The binder covers a patch of the Cryptosporidium divalent cation tolerance protein made of two helices, the loops beside them and a few neighbouring strands.

The target sequence is: MADKVDEFDAILVYVTTSSQSEALLIAKTLVEQNLCACVNIIPEIRSIYSYDGKINDNIEVMLVIKSTQDLFPALEKNILELHSYEVPEIIATKIDFGHSKFINWIRETVKKE

The starting design is a 72-residue minibinder: SPEEQVRNIARSAKRAGFTPEEALQILLDMLRAAEERPGRPGSRLAKFAERPDLSPDSPEARAFVRLFERAQ

Here is the predicted structure of the unmutated complex.
Amino acid sequence: MADKVDEFDAILVYVTTSSQSEALLIAKTLVEQNLCACVNIIPEIRSIYSYDGKINDNIEVMLVIKSTQDLFPALEKNILELHSYEVPEIIATKIDFGHSKFINWIRETVKKE
Amino acid sequence: SPEEQVRNIARSAKRAGFTPEEALQILLDMLRAAEERPGRPGSRLAKFAERPDLSPDSPEARAFVRLFERAQ
Repeated sequence: MADKVDEFDAILVYVTTSSQSEALLIAKTLVEQNLCACVNIIPEIRSIYSYDGKINDNIEVMLVIKSTQDLFPALEKNILELHSYEVPEIIATKIDFGHSKFINWIRETVKKE
Repeated sequence: SPEEQVRNIARSAKRAGFTPEEALQILLDMLRAAEERPGRPGSRLAKFAERPDLSPDSPEARAFVRLFERAQ
């Protein structure tokens, strides 16, 4: 097991936006800068959540972003510069298992020094 | 601020290879979504959407296109 892989571990980042146009802008911006290898856009999700004492029910868009752990701060910064929400949903988890060639492709594709 | 976000949108859209027309449409869609969907904590664009008439031929739309053209 290579210890150096930990800081370059592949991650999934989930981001919710209010519109498909916003999602497209964010997705292309991140890919163009090699801050991620791939973004899937789920064009319609239904979000149920509690805010300000009320249950909200909205149609939103979900981005699923493939990148590496070391790039998360840059991903977050770039998303925050574009995102229309004051407190956007930007959350991540490590990919514990994956097809090795695809995982390696993620690492090789994203921004290097 | 909403003005800074609009500049960020213009810069990012240009870098990502969108045309000025596509970038303007993206901005208009984001503003309309902010006006129509209150649900999340405070939309940064909502106050911007409340004030200007943002038809494609408006002075505000032309200003955005100029901002896009100048973006690095």

The binder's first two helices lie against the target's helices, around L25 and L82. A long binder loop then follows the target's loop from H83 to E89. Every structure and binding outcome here is a computer prediction, and none has been measured. Each round makes one or two substitutions in the incumbent, the best design so far.

## Round 1: Position 37

What does R37->H do in the binder's long loop? Predicted binding is about the same, so the starting design stays. Arginine hydrogen-bonds to the backbone of target S18, while the shorter histidine only grazes target N58 and I59. That bond seems dispensable in this design.

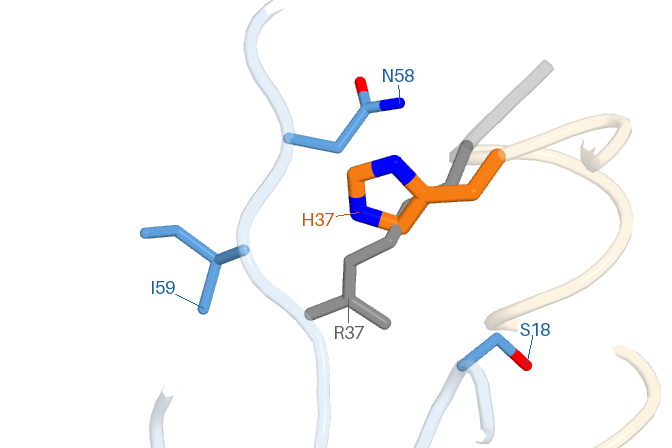
R37->H near target S18, N58 and I59, with the old side chain gray, the new one orange and target residues blue. Dashes in these pictures mark polar contacts in a single prediction; a bond that most other predictions lack is treated as absent in the text.

## Round 2: Positions 39 and 52

How do the loop substitutions G39->E and P52->F fare? They leave predicted binding essentially unchanged and are not kept. Glutamate, like glycine, merely brushes target Y49 and N56, and neither residue at binder position 52 makes steady contact.

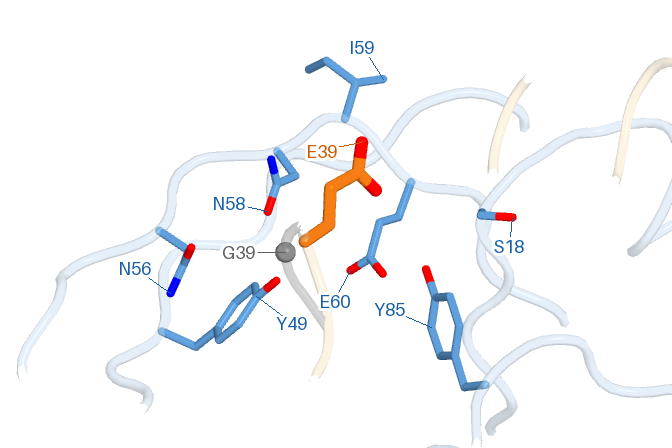
G39->E beside target Y49, N56 and N58.

## Round 3: Positions 39 and 41

What if G39->E comes with P41->E? Predicted binding holds level, and the incumbent stays. Proline rests against target Y51 and V87, whereas its replacement only skims Y51 and E86. Binder E39 finds no lasting partner. The proline's packing appears to matter little here.

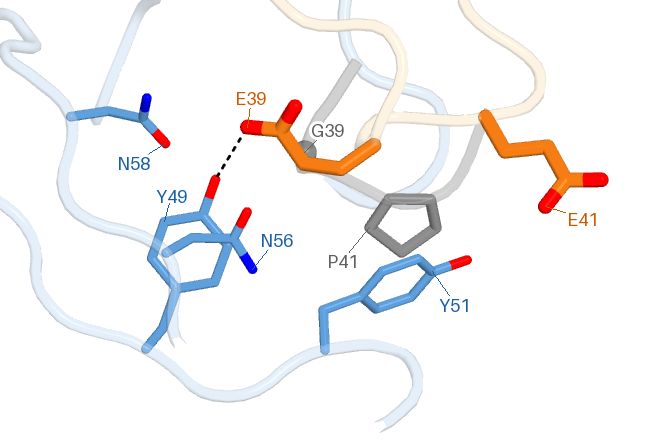
P41->E and G39->E near target Y49, Y51, N56 and N58, with the old binder laid onto the new pose.

## Round 4: Positions 37 and 44

What follows from replacing two loop arginines through R37->A and R44->L? There is little change in predicted binding, and neither is kept. Alanine loses the bond to target S18. Leucine hardly meets target S84, where arginine bonded to the backbones of L80, H83 and S84. The contacts do not explain why these losses cost so little.

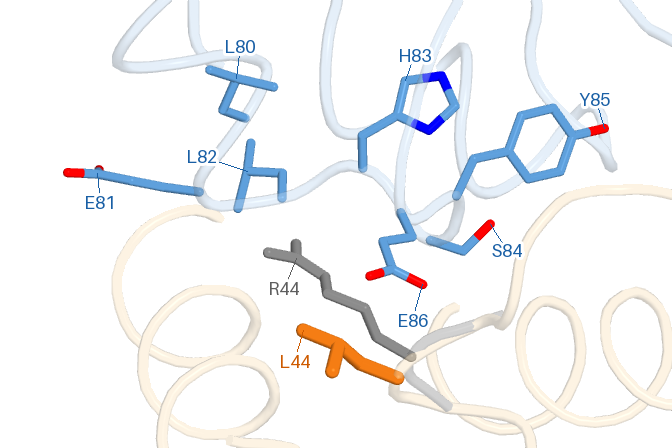
R44->L alongside the target stretch from L80 to E86.

## Round 5: Positions 26 and 30

How does the binder's second helix respond to I26->L and M30->N? Predicted binding is sharply reduced, and both are dropped. In the incumbent, I26 sits against target S21 and L25, and M30 against target E22. The variant cannot be placed reliably on the target. Altered branching or lost nonpolar surface could be responsible.

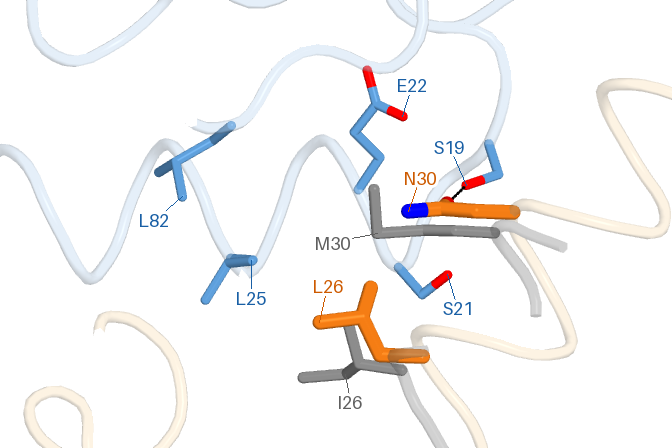
I26->L and M30->N facing target S21, E22 and L25.

## Round 6: Positions 42 and 45

What do G42->M and L45->D do to the long loop? They reduce predicted binding and are discarded. Methionine leans on target S84 but lacks glycine's backbone bond to target E86, and aspartate gives up leucine's contact with S84. Binder R44 also loses its bonds to target L80 and S84, suggesting that the pair unsettles the loop.

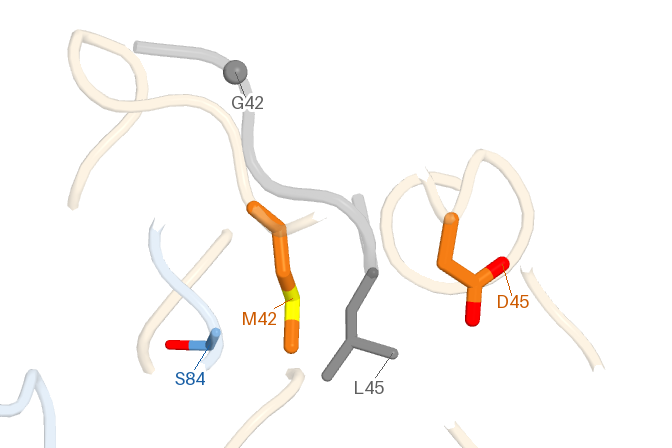
G42->M and L45->D near target S84, with the old binder overlaid on the new pose.

## Round 7: Positions 13 and 18

What happens with A13->R in the first helix and F18->I just beyond it? A large reduction in predicted binding rules the pair out. Binder F18 originally covers target L24, L25 and K28, while A13 lightly touches L25. No dependable bound arrangement emerges for the variant. Arginine may crowd this largely nonpolar patch, or isoleucine may cover it poorly.

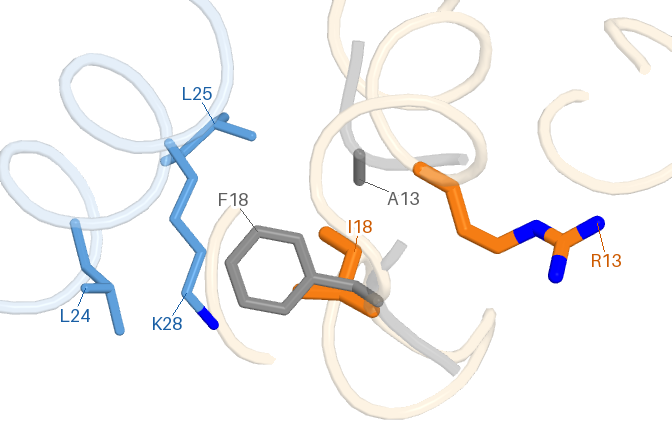
A13->R and F18->I by target L24, L25 and K28.

## Round 8: Positions 37 and 45

Where do the loop substitutions R37->K and L45->A lead? Predicted binding is roughly unchanged, so neither carries forward. Lysine bonds to the backbone of target I59 instead of S18. Alanine trades leucine's packing against target S84 for a backbone bond to E86, while binder G42 loses its own. These exchanges may simply cancel out.

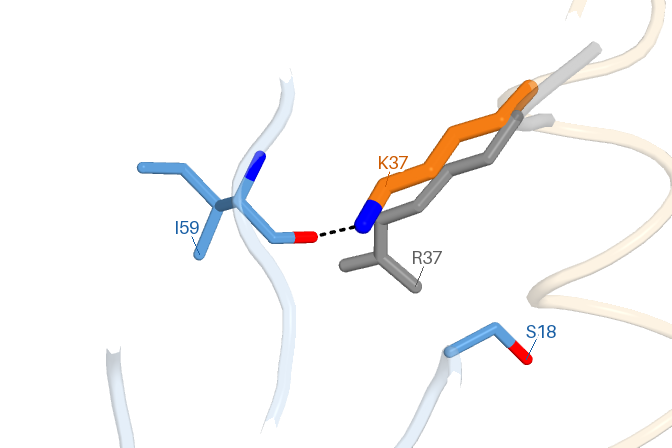
R37->K with target S18 and I59.

## Round 9: Position 5

What does Q5->L do in the first helix? Predicted binding is improved, and this design becomes the incumbent. Glutamine hydrogen-bonds to the backbones of target L82 and H83; leucine instead nestles against L82. Binder R44 also gains packing against target S84 and Y85. Burying nonpolar surface probably pays better here than hydrogen bonds that must compete with water.

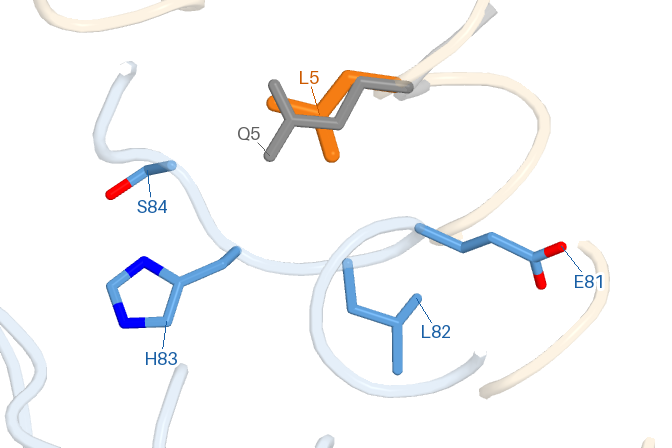
Q5->L next to target E81, L82, H83 and S84.

## Round 10: Position 29

How does D29->Y in the second helix fare? It reduces predicted binding, so aspartate stays. Aspartate both touches and hydrogen-bonds to target S21, which tyrosine scarcely contacts. A short polar side chain seems a better match for that serine than a bulky ring.

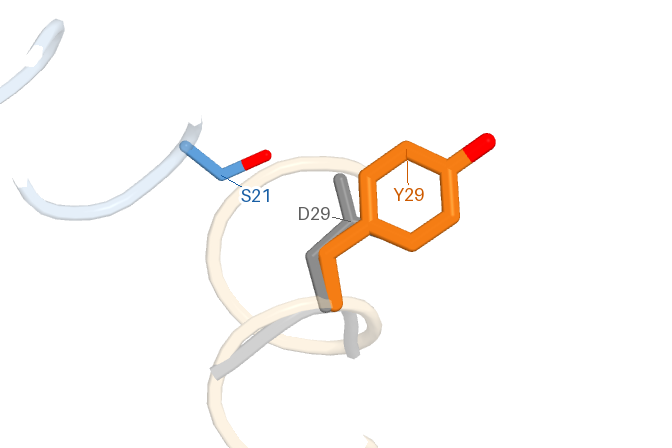
D29->Y opposite target S21.

## Round 11: Positions 18 and 26

What comes of pairing F18->A with I26->T? Predicted binding is reduced, and the incumbent stands. Threonine still meets target S21 and L25 from the second helix, but alanine loses the ring's contacts with target L24, L25 and K28. The missing ring is a plausible cause, though threonine's polarity may also count.

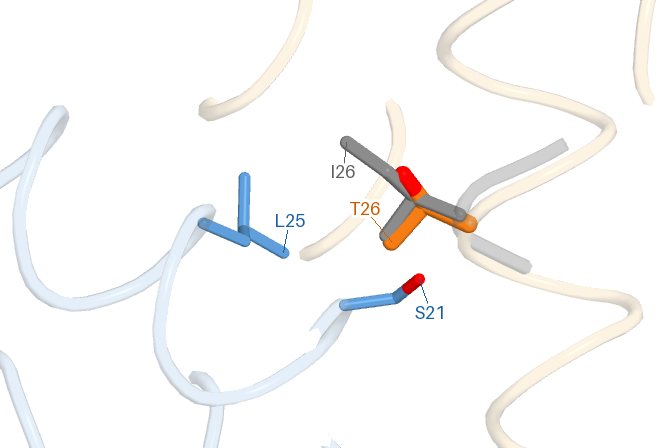
I26->T against target S21 and L25.

## Round 12: Positions 43 and 72

What about S43->N in the long loop and Q72->P at the binder's end? Together they improve predicted binding, and both join L5 in the incumbent. Serine only brushes target S84, whereas the longer asparagine presses against it and forms a hydrogen bond. Nearby, binder R40 and G42 gain bonds from their backbones to target V87 and E86, respectively. Position 72 has no steady contact before or after, though this round cannot separate the two substitutions.

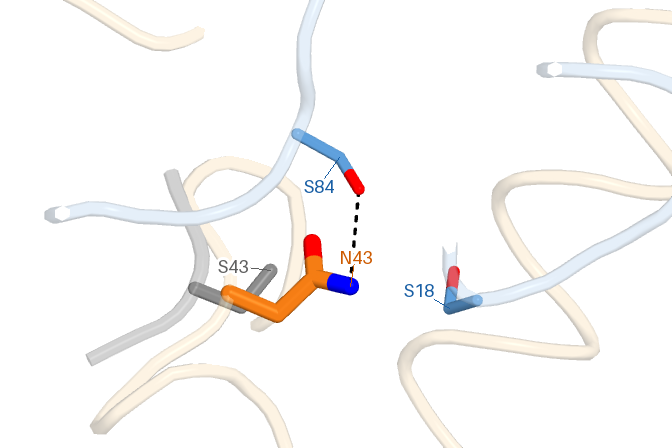
S43->N near target S18 and S84.

## Round 13: Position 16

What is the effect of A16->V in the first helix? Predicted binding stays much the same, and alanine remains. Both residues touch target K28, and valine also reaches T29 and E32. There seems to be room for a slightly larger side chain, but little reward for it.

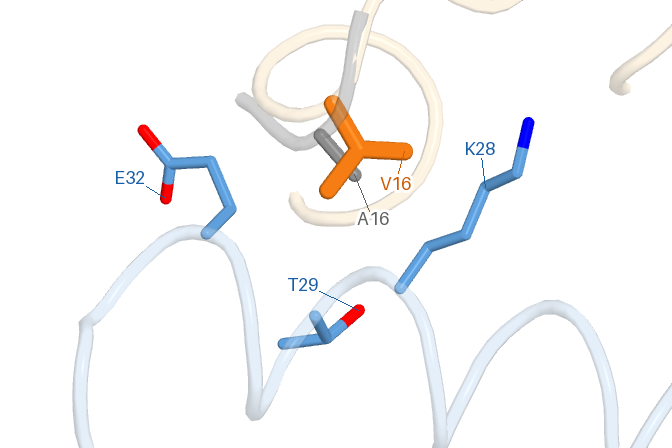
A16->V beside target K28, T29 and E32.

## Round 14: Position 37

How does R37->H fare in the current incumbent? This time predicted binding is reduced, so arginine stays. Histidine rests on target S18 without arginine's hydrogen bond, and binder G42 loses its new bond to target E86. The same substitution was neutral in round 1, so its cost may depend on the loop bonds gained since.

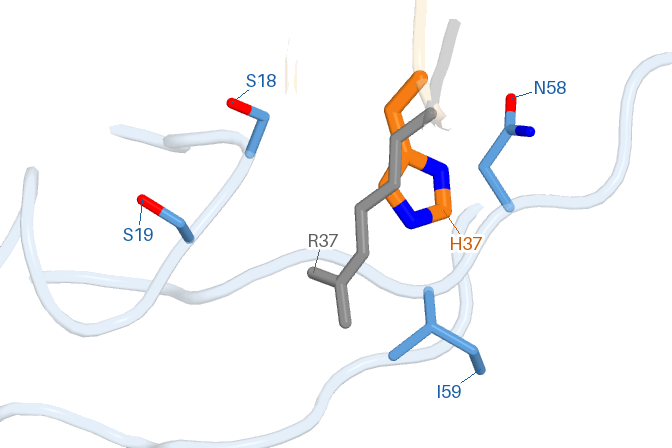
R37->H among target S18, S19, N58 and I59.

## Round 15: Positions 5 and 37

What do L5->I and R37->F do together? The pair reduces predicted binding and is set aside. Isoleucine keeps leucine's contacts with target L82 and S84. Phenylalanine swaps the bond to target S18 for packing against Y49, N58, E60 and Y85. Meanwhile, binder R40 and G42 lose the bonds gained in round 12, which may outweigh the added packing.

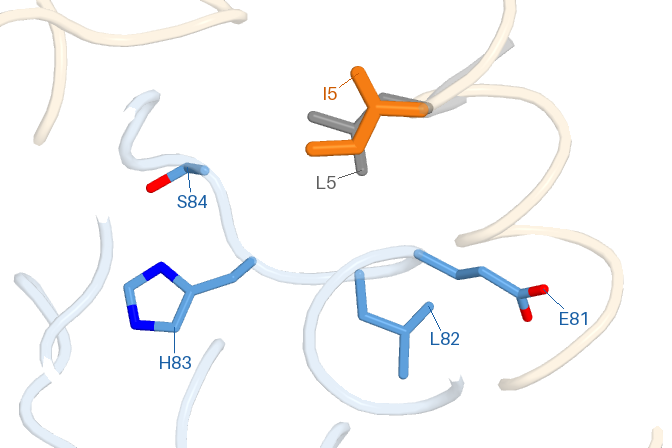
L5->I by target E81, L82, H83 and S84.

## Round 16: Positions 16 and 18

How do A16->E and F18->T play out around the end of the first helix? Predicted binding is greatly reduced, and neither is kept. Glutamate retains alanine's contact with target K28 and bonds to T29, but brings its negative charge close to target E32. Threonine loses the ring's hold on target L24, L25 and K28. Repulsion and lost packing could both contribute.

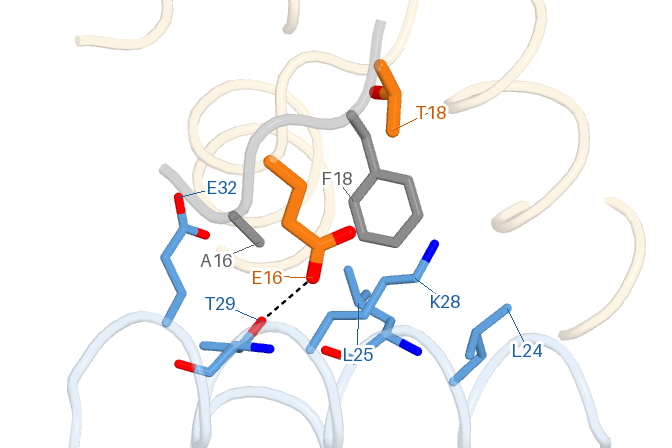
A16->E and F18->T with target L24, L25, K28, T29 and E32.

## Round 17: Positions 12 and 16

What happens when the first helix takes S12->A and A16->P? Predicted binding is again much reduced, leaving the incumbent in place. Alanine keeps serine's contact with target L82 but loses T29. Proline still touches target K28, yet binder R15 and F18 lose contact with target Q33 and L25, respectively. Proline lacks a backbone hydrogen-bond donor and may distort the helix, although its effect is not isolated.

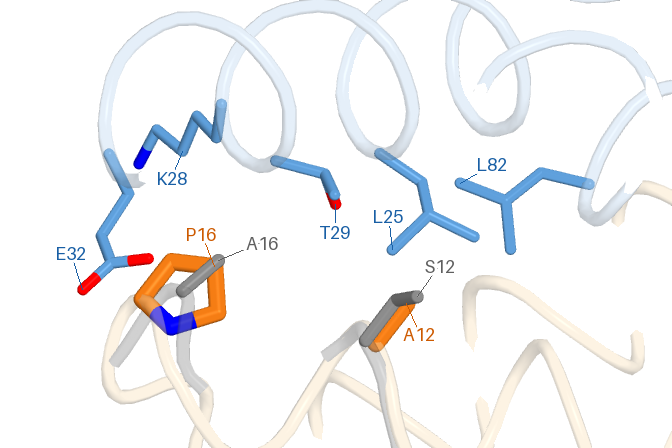
S12->A and A16->P near target L25, K28, T29, E32 and L82.

## Round 18: Position 43

What does N43->D do in the long loop? Predicted binding is reduced, so asparagine stays. Aspartate loses the hydrogen bond to target S84, and the bonds that binder R40 and G42 gained in round 12 disappear too. The side chains are similar in size, but aspartate is negative and cannot donate a hydrogen bond, either of which could explain the difference.

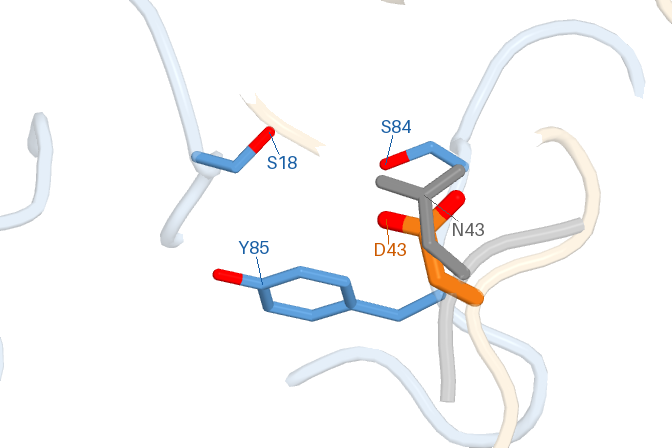
N43->D beside target S18, S84 and Y85.

## The final design

The best design comes from round 12 and carries Q5->L, S43->N and Q72->P. Its predicted binding is greatly improved over the start, and its interface is modelled with confidence.

Its sequence is: SPEELVRNIARSAKRAGFTPEEALQILLDMLRAAEERPGRPGNRLAKFAERPDLSPDSPEARAFVRLFERAP

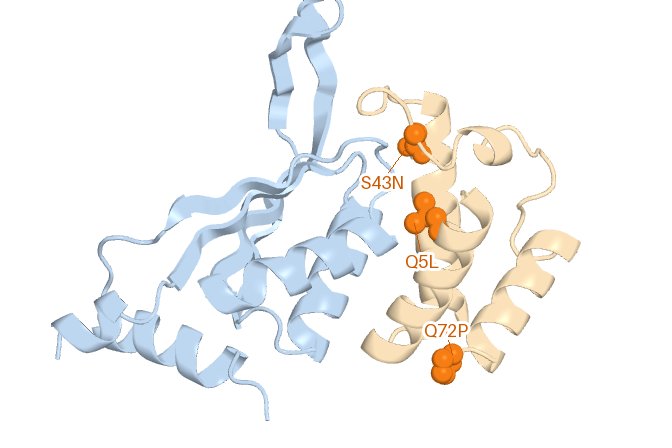
The whole final complex, with the target pale blue, the binder pale orange and the side chains from Q5->L, S43->N and Q72->P as orange spheres.

## What this target wants

On the target's helices, the predictions favor nonpolar cover: leucine at binder position 5 against target L82, and binder F18 and I26 around target L25. The case for the latter two rests on paired substitutions. Short, polar D29 on the binder suits target S21.

Along the target's loop, they favor hydrogen bonds. Binder N43 offers a neutral amide to target S84, while binder R40 and G42 pair with the target backbone. With that network in place, arginine is preferred at binder position 37.

In the binder, the predictions argue against tyrosine at 29 and aspartate at 43. Paired substitutions also caution against shrinking F18, placing glutamate or proline at 16, or combining a bulky residue at 42 with an acidic one at 45.